# Designing a minibinder for a bacterial glycosyl hydrolase

The target is a bacterial protein of the glycosyl hydrolase family, or possibly one domain of it. Its site consists mainly of beta strands rich in hydrophobic side chains, bordered by loops carrying charged residues.

Target sequence: MDNLDYGIIGNCKSCALVSKTGSLDWCCLPAFDSAAVFAKILDEQKGGSFEFKVSDDYNISQEYLWETNILSTVFDNGEDAFQLIDFMPRYPRDDGSYYSPPDIIRFLRLLKGKPKFKVIYNPRLDFAREETHNENKGNYIKSYTVEGKYDSLFFLFQSRFG

Starting binder: GAKFTLEIELDPDPDNGIGVLSLTKIEVKGYAKAILDVAALILDKEERREAVKLAVSLGLDFEGNDDEDEIEEIADEIMEEDEEENN

Co-folded model of the target and the binder:
Amino acid sequence: MDNLDYGIIGNCKSCALVSKTGSLDWCCLPAFDSAAVFAKILDEQKGGSFEFKVSDDYNISQEYLWETNILSTVFDNGEDAFQLIDFMPRYPRDDGSYYSPPDIIRFLRLLKGKPKFKVIYNPRLDFAREETHNENKGNYIKSYTVEGKYDSLFFLFQSRFG
Amino acid sequence: GAKFTLEIELDPDPDNGIGVLSLTKIEVKGYAKAILDVAALILDKEERREAVKLAVSLGLDFEGNDDEDEIEEIADEIMEEDEEENN
Repeated sequence: MDNLDYGIIGNCKSCALVSKTGSLDWCCLPAFDSAAVFAKILDEQKGGSFEFKVSDDYNISQEYLWETNILSTVFDNGEDAFQLIDFMPRYPRDDGSYYSPPDIIRFLRLLKGKPKFKVIYNPRLDFAREETHNENKGNYIKSYTVEGKYDSLFFLFQSRFG
Repeated sequence: GAKFTLEIELDPDPDNGIGVLSLTKIEVKGYAKAILDVAALILDKEERREAVKLAVSLGLDFEGNDDEDEIEEIADEIMEEDEEENN
């Protein structure tokens, strides 16, 4: 019997599923009725994901922060530790409406030592129906489909990481 | 495939203890504002300040500016304005 123990984050326009190890294994953008950009939860081989890879000695725990939809994943091996905070932004406008941009933020915070880890960005746009092409722009990755229905996604990271 | 891998090390010197990995369908222009909006939900003042610093840094980083002193000044101004508005 399989237990799906995923955390959920969202901004009322879409949502994403985060595994116990901090992997984004399901996400549609810009809305929940859009094509998936990560669908590993449906197809582990072809679906795509946005994963963290840490050495085997890390213990990993998760909880929501401050009774919100902000998900905290803590990686701790005793010597080194860091926190991954996942959320999808949603903010009010002056006219009382809300703006839910088609964004996911993965915020990293040092807790202890000098943790080293890998981040693996593996998008499979349009439910992985066609090949996804990555173009390295230096300080961000543009992912897009060339054949079939056009789709795109941008992975932005601080320049010192690239 | 389409895999892209980053190796990341976090450390406190010189303020490399924070990072942001962002996904978007649209231009980055709104990211700093979005982060600031969510940061207002963080009750711990020190954690909120770090989130504000990151939002400022991310905006400057995408514009090709990584001046740490400027980042600190802008973050301090944002934190100061936020406190005055909440009185």

All structures here are model-generated, and all binding effects are predicted from them, not measured. Each variant is compared with the parent sequence, the best design so far, which changes only when a variant beats it. Substitutions are always in the binder, and the residues they contact are the target's.

## Ile8 to Phe and Lys33 to Ile

Ile8, in the binder's first strand, packs against the target's Phe117 and Phe161, while Lys33, in the first helix, touches Tyr91. Does predicted binding go up, go down or stay flat?

Down, sharply. No reliable binding mode emerges. Phenylalanine may crowd its aromatic neighbors, but either substitution could be responsible.

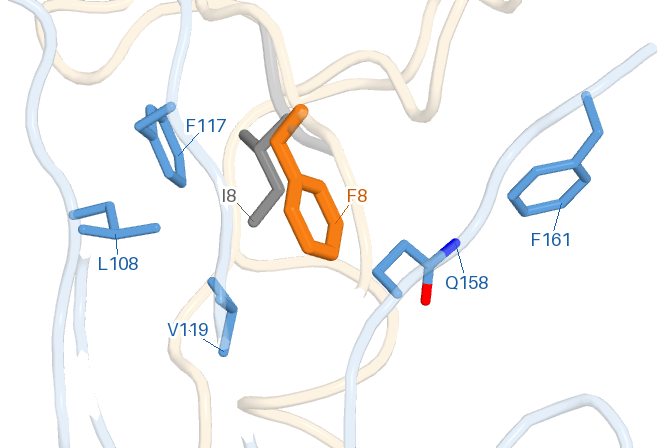
Ile8 to Phe beside target Phe117 and Phe161, with the old side chain gray, the new one orange and target residues blue. Only one of the repeated predictions is pictured each time, with dashes for its possible hydrogen bonds; only those that persist from model to model count as bonds in the text.

## Glu7 to Tyr and Ile42 to Val

Glu7 lies against the target's Lys118, and Ile42, in the first helix, against Trp66. Do these substitutions strengthen predicted binding?

No, it stays about the same. Tyr7 still touches Lys118, while Val42 meets Ile85 and hydrogen-bonds through its backbone to Arg109. The new contacts apparently just replace the old.

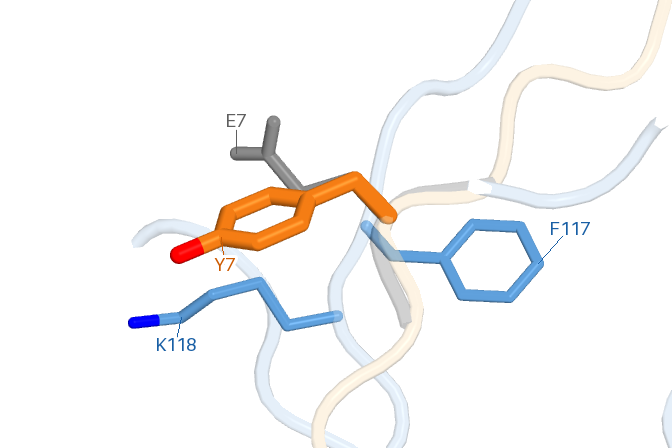
Glu7 to Tyr near target Phe117 and Lys118.

## Glu9 to Arg and Tyr31 to Pro

Glu9, in the first strand, contacts the target's Lys114 and Lys116, and helical Tyr31 rests on Asp103 and Leu156. Might this variant be expected to bind more poorly?

Yes, far more poorly, with no convincing placement on the target. Arginine brings positive charge toward two lysines and proline can disrupt a helix, so both are suspects.

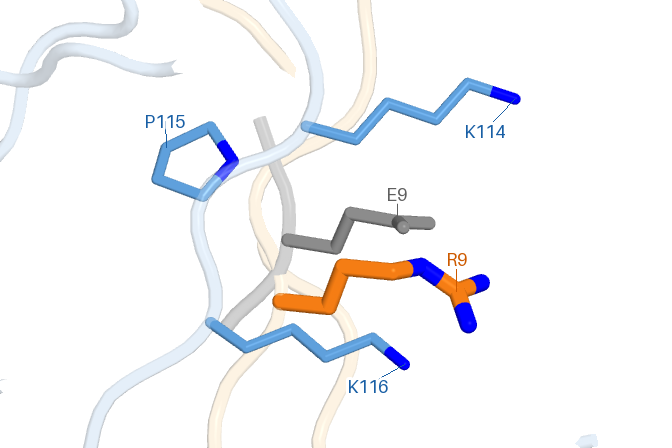
Glu9 to Arg near target Lys114, Pro115 and Lys116.

## Asp11 to Ala

Asp11, in a loop, touches the target's Lys114. Is the predicted effect of alanine enhancing, neutral or detrimental?

Neutral. Ala11 keeps the contact, suggesting that the carboxylate contributes little in this parent.

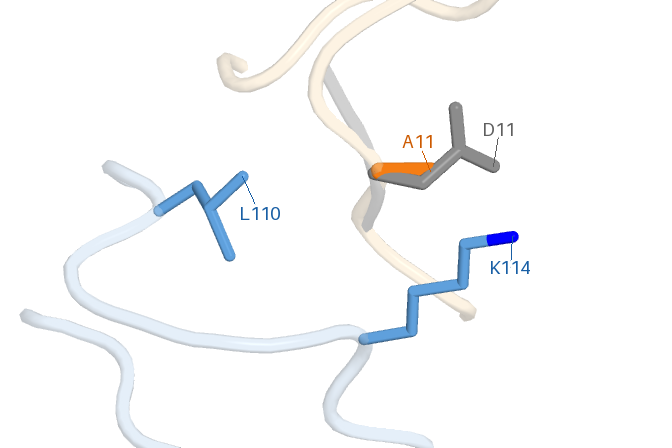
Asp11 to Ala near target Leu110 and Lys114.

## Leu10 to Ala and Val20 to Ala

Loop residue Leu10 nestles among the target's Phe82, Leu110, Pro115 and Phe117. Val20, in the second strand, touches Phe107. What do two alanines do to predicted binding?

They impair it severely, leaving the binder's position uncertain. Lost hydrophobic packing is a likely cause, though the two losses cannot be separated.

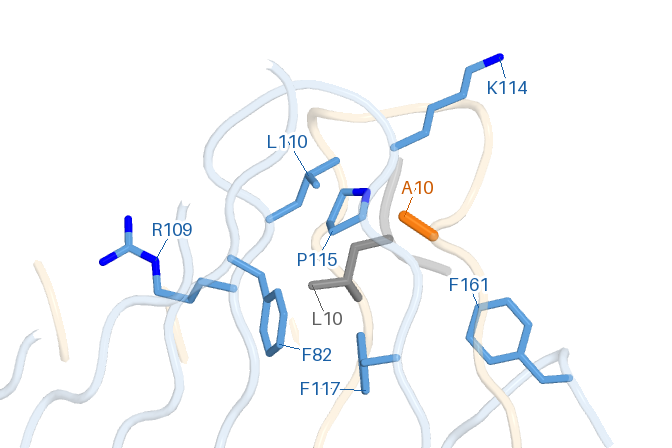
Leu10 to Ala among target Phe82, Leu110, Pro115 and Phe117.

## Leu21 to Glu

Leu21 points from the second strand into the target's Phe50, Leu108, Val119 and Phe155. Suppose glutamate takes its place: what happens to binding?

It would probably weaken greatly, and no trustworthy complex is found. Burying a charge in this oily pocket likely costs too much.

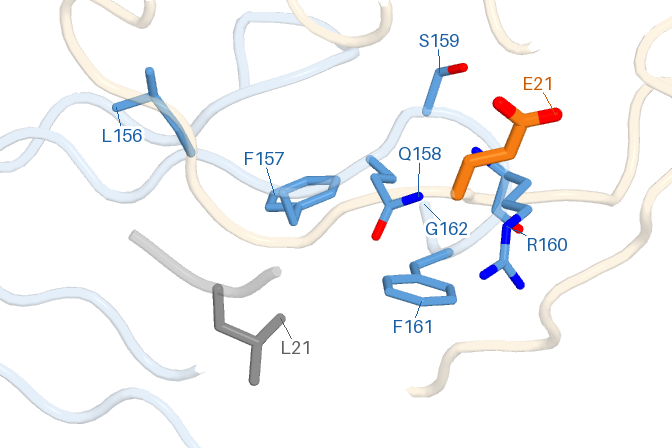
Leu21 to Glu, overlaid on the parent's pose, with target Leu156 through Gly162.

## Leu10 to His and Ile26 to Leu

Leu10 occupies the hydrophobic patch around the target's Phe117, and loop residue Ile26 touches Pro102. Up, down or flat for predicted binding?

Far down, without a dependable docking arrangement. A polar ring may suit the patch poorly. Both Leu10 replacements accompany steep losses, although neither is tested alone.

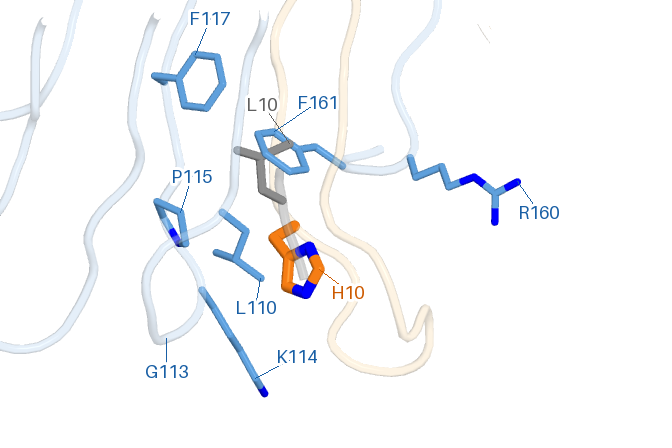
Leu10 to His near target Leu110, Pro115 and Phe117.

## Ile26 to Val and Val38 to Met

Ile26 leans on the target's Pro102, and Val38, in the first helix, on Phe87. Is the pair predicted to strengthen binding?

No, there is little difference. Val26 only grazes Pro102 and Phe154, while Met38 keeps Phe87 and reaches Phe107. A small loss may offset a small gain.

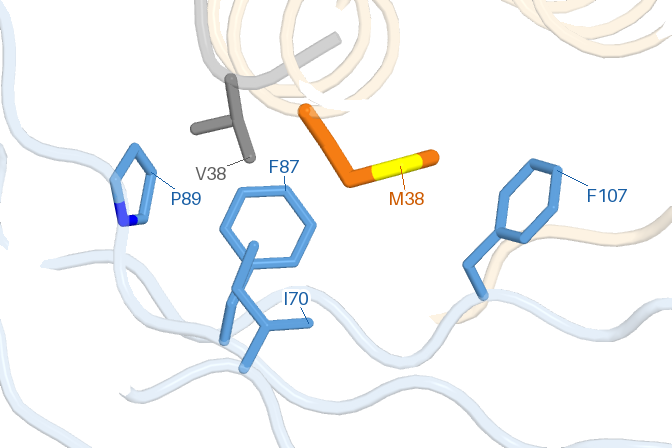
Val38 to Met near target Ile70, Phe87, Pro89 and Phe107.

## Asn16 to Gln and Thr24 to Asp

Asn16, in the second strand, hydrogen-bonds to the target's Arg160. Loop residue Thr24 hydrogen-bonds to Asp103 and pairs its backbone with Phe154. Should we expect poorer binding?

No, this variant should bind better, and it becomes the parent sequence. Gln16 has no lasting target contact, and Asp24 keeps its backbone pairing but sits near the like-charged Asp103, so neither explains the gain directly. Changes elsewhere may help, including a salt bridge from binder Asp11 to target Lys114.

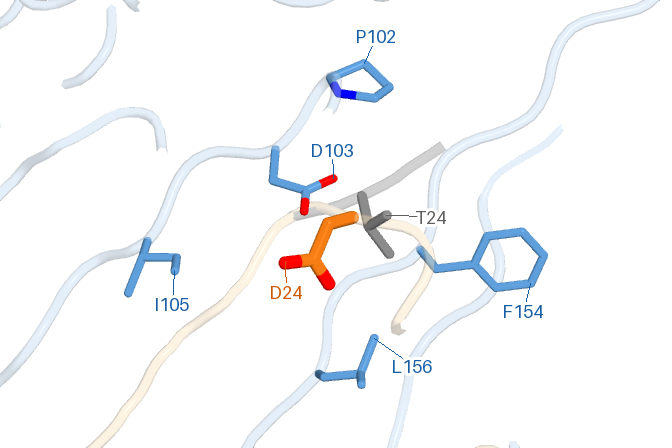
Thr24 to Asp near target Asp103, Phe154 and Leu156.

## Glu9 to Asp

In this parent, Glu9 touches the target's Lys114 and forms a salt bridge with Lys116. Is shortening it predicted to be enhancing, neutral or detrimental?

Detrimental. Asp9 still touches Lys116 and gains a backbone hydrogen bond to Arg160, but loses the salt bridge and the Lys114 contact. Reach appears to matter even when charge is preserved.

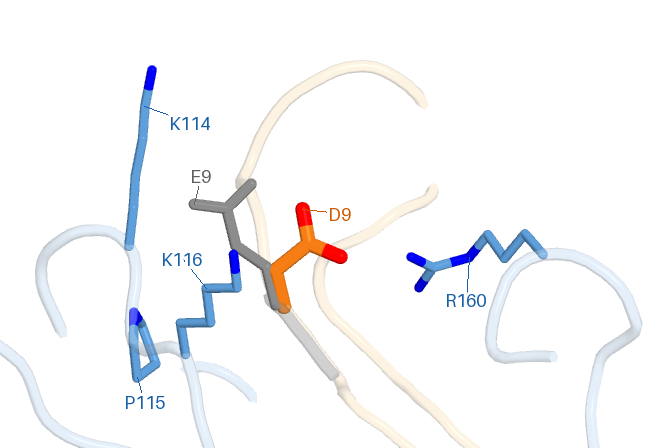
Glu9 to Asp near target Lys114, Lys116 and Arg160.

## Glu9 to Leu

Glu9 again starts out beside the target's Lys114, paired with Lys116. How does leucine affect predicted binding?

It impairs it greatly, and no credible binding mode remains. With neither charge nor a polar tip, leucine is probably a poor partner for these lysines.

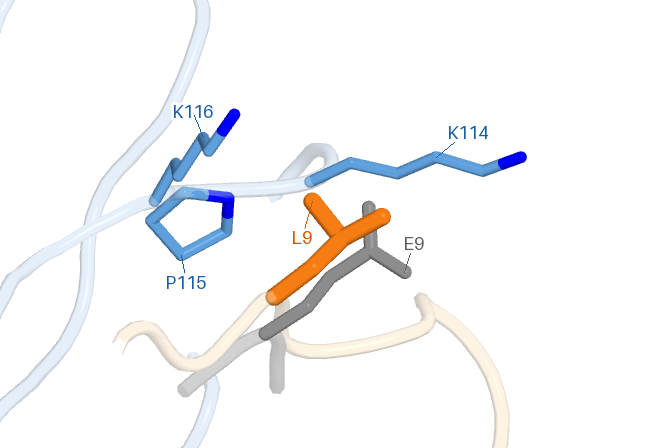
Glu9 to Leu near target Lys114, Pro115 and Lys116.

## Leu21 to Met and Asp24 to Lys

Leu21 packs against the target's Leu108, Val119, Phe155 and Phe161, while Asp24 lies near Asp103. Suppose both are replaced: what becomes of binding?

It would probably weaken a great deal. Met21 stays in the pocket and reaches Phe52, while Lys24 touches Asp103 without forming a salt bridge. Binder Lys25 and Ile26 lose their packing on target Phe154 and Leu156, but the contacts hardly explain so large a drop.

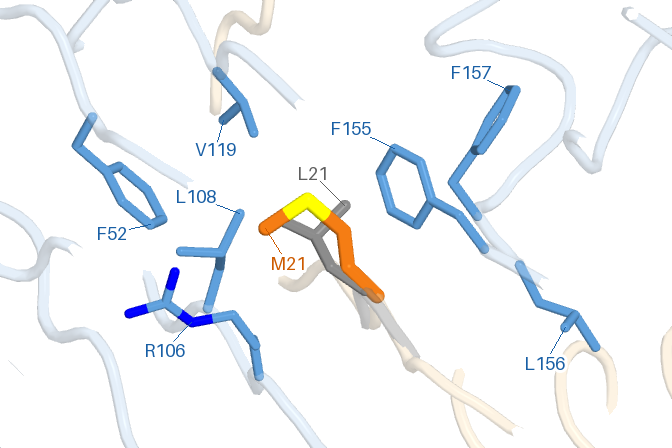
Leu21 to Met among target Phe52, Leu108, Val119 and Phe155.

## Gly17 to Ala and Leu23 to Lys

Gly17 pairs its backbone with the target's Leu110. Leu23 fills a pocket formed by Phe38, Phe50, Ile104, Tyr121, Leu153 and Phe155. Does predicted binding go up, go down or stay flat?

Up, and both substitutions enter the parent sequence. The second strand slides by two residues, so Ala17 pairs with target Leu108 and binder Asp15 takes over Leu110. Lys23 avoids the pocket and assumes the former role of binder Lys25, forming a salt bridge with target Asp151. The shift probably explains why lysine is tolerated, though neither substitution alone can be credited with the gain.

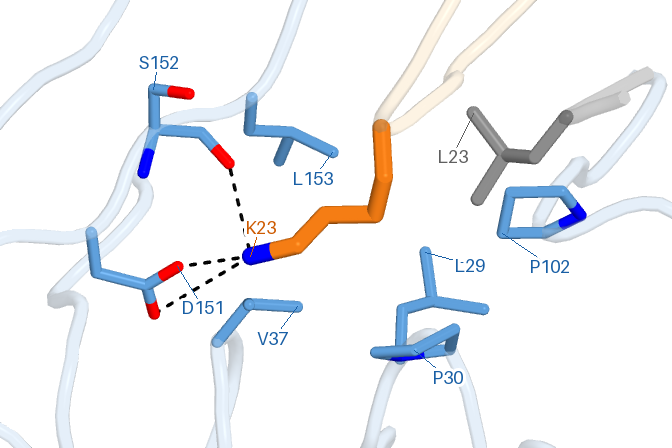
Leu23 to Lys near target Pro102, Asp151 and Ser152, with the parent overlaid on the variant's pose.

## Gly19 to Leu

Gly19, in the second strand, now pairs its backbone with the target's Arg106. Does leucine strengthen predicted binding?

Yes, and it joins the parent sequence. Leu19 keeps the pairing and packs against Phe50, Phe52, Leu108, Val119 and Phe155. It appears to refill the pocket that binder Leu21 vacated when the strand slid.

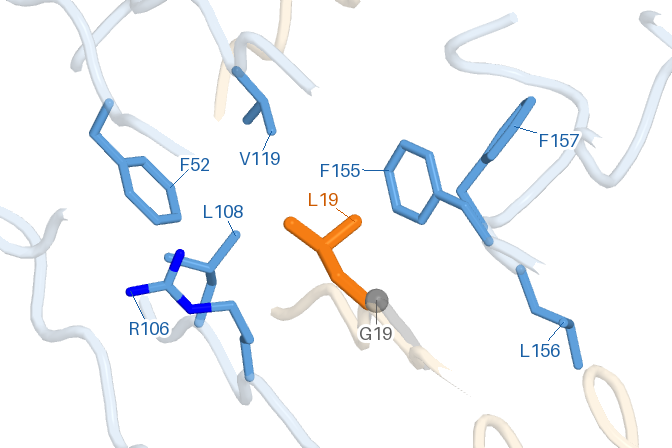
Gly19 to Leu among target Phe52, Leu108, Val119 and Phe155.

## Ile8 to Val and Asp61 to Asn

Ile8 touches the target's Phe117, Val119 and Phe161, while Asp61, in the second helix, contacts Asn139. Might poorer binding be expected?

No, it should be similar. Val8 retains only Phe117, with its backbone pairing intact, and Asn61 just brushes Asn139 and Gln158. New contacts elsewhere, such as binder Leu10 with target Pro115, may compensate.

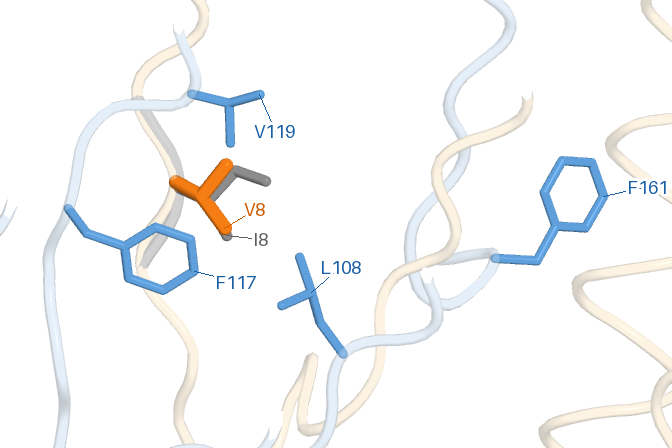
Ile8 to Val near target Phe117, Val119 and Phe161.

## Glu9 to Gln and Glu27 to Asn

Glu9 now simply lies against the target's Lys116. Loop residue Glu27 hydrogen-bonds to Tyr91, touches Tyr99 and forms a salt bridge with Arg93. Is the predicted effect enhancing, neutral or detrimental?

Detrimental. Gln9 keeps Lys116 and hydrogen-bonds to the Lys114 backbone, but Asn27 retains only its bond to Tyr91. Removing two negative charges near basic residues is a plausible cause, with each one's share unknown.

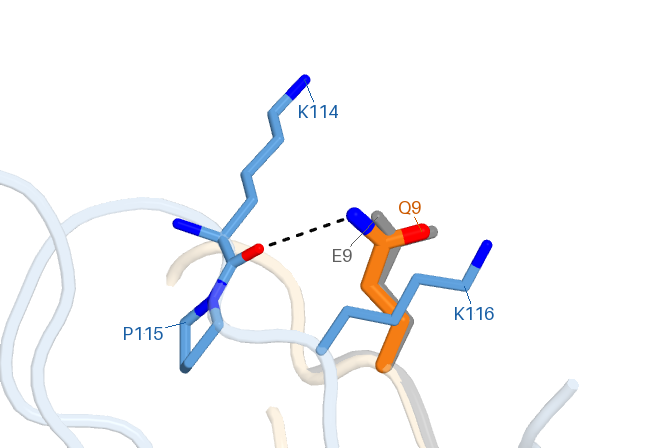
Glu9 to Gln near target Lys114, Pro115 and Lys116.

## What this target wants

The best design carries Asn16 to Gln, Gly17 to Ala, Gly19 to Leu, Leu23 to Lys and Thr24 to Asp. It is predicted to bind far better than the starting binder, through a confidently modelled interface.

Final binder: GAKFTLEIELDPDPDQAILVLSKDKIEVKGYAKAILDVAALILDKEERREAVKLAVSLGLDFEGNDDEDEIEEIADEIMEEDEEENN

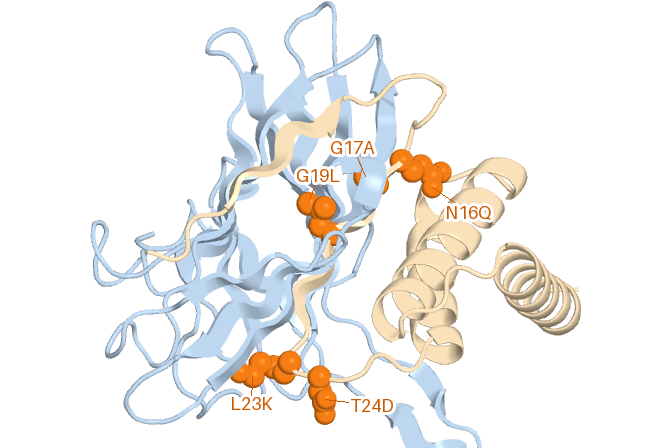
The final complex, with the target pale blue, the binder pale orange and side chains that differ from the start as orange spheres.

The predictions favor two binder strands that pair with the target's backbone and supply hydrophobic side chains. In the first, Phe4, Leu6 and Ile8 cover the surface around target Phe117, Tyr121 and Phe155, with Leu10 just beyond. In the second, Leu19 fills the pocket by target Leu108 and Val119, and Leu21 now occupies the one by Phe38 and Ile104. The binder's helices add packing, including Val38 on target Phe87 and Phe62 on Phe154.

At the edges, the models favor long charged side chains: Glu9 beside target Lys116, Lys23 with Asp151 and Glu27 with Arg93. Positions 7, 11 and 42 look more tolerant.

The predictions argue against burying charge in a pocket, leaving a pocket empty, or shortening or neutralizing Glu9. Paired substitutions also caution against a small or polar residue at position 10. Since a strand can slide, judge each side chain by where it ends up on the target.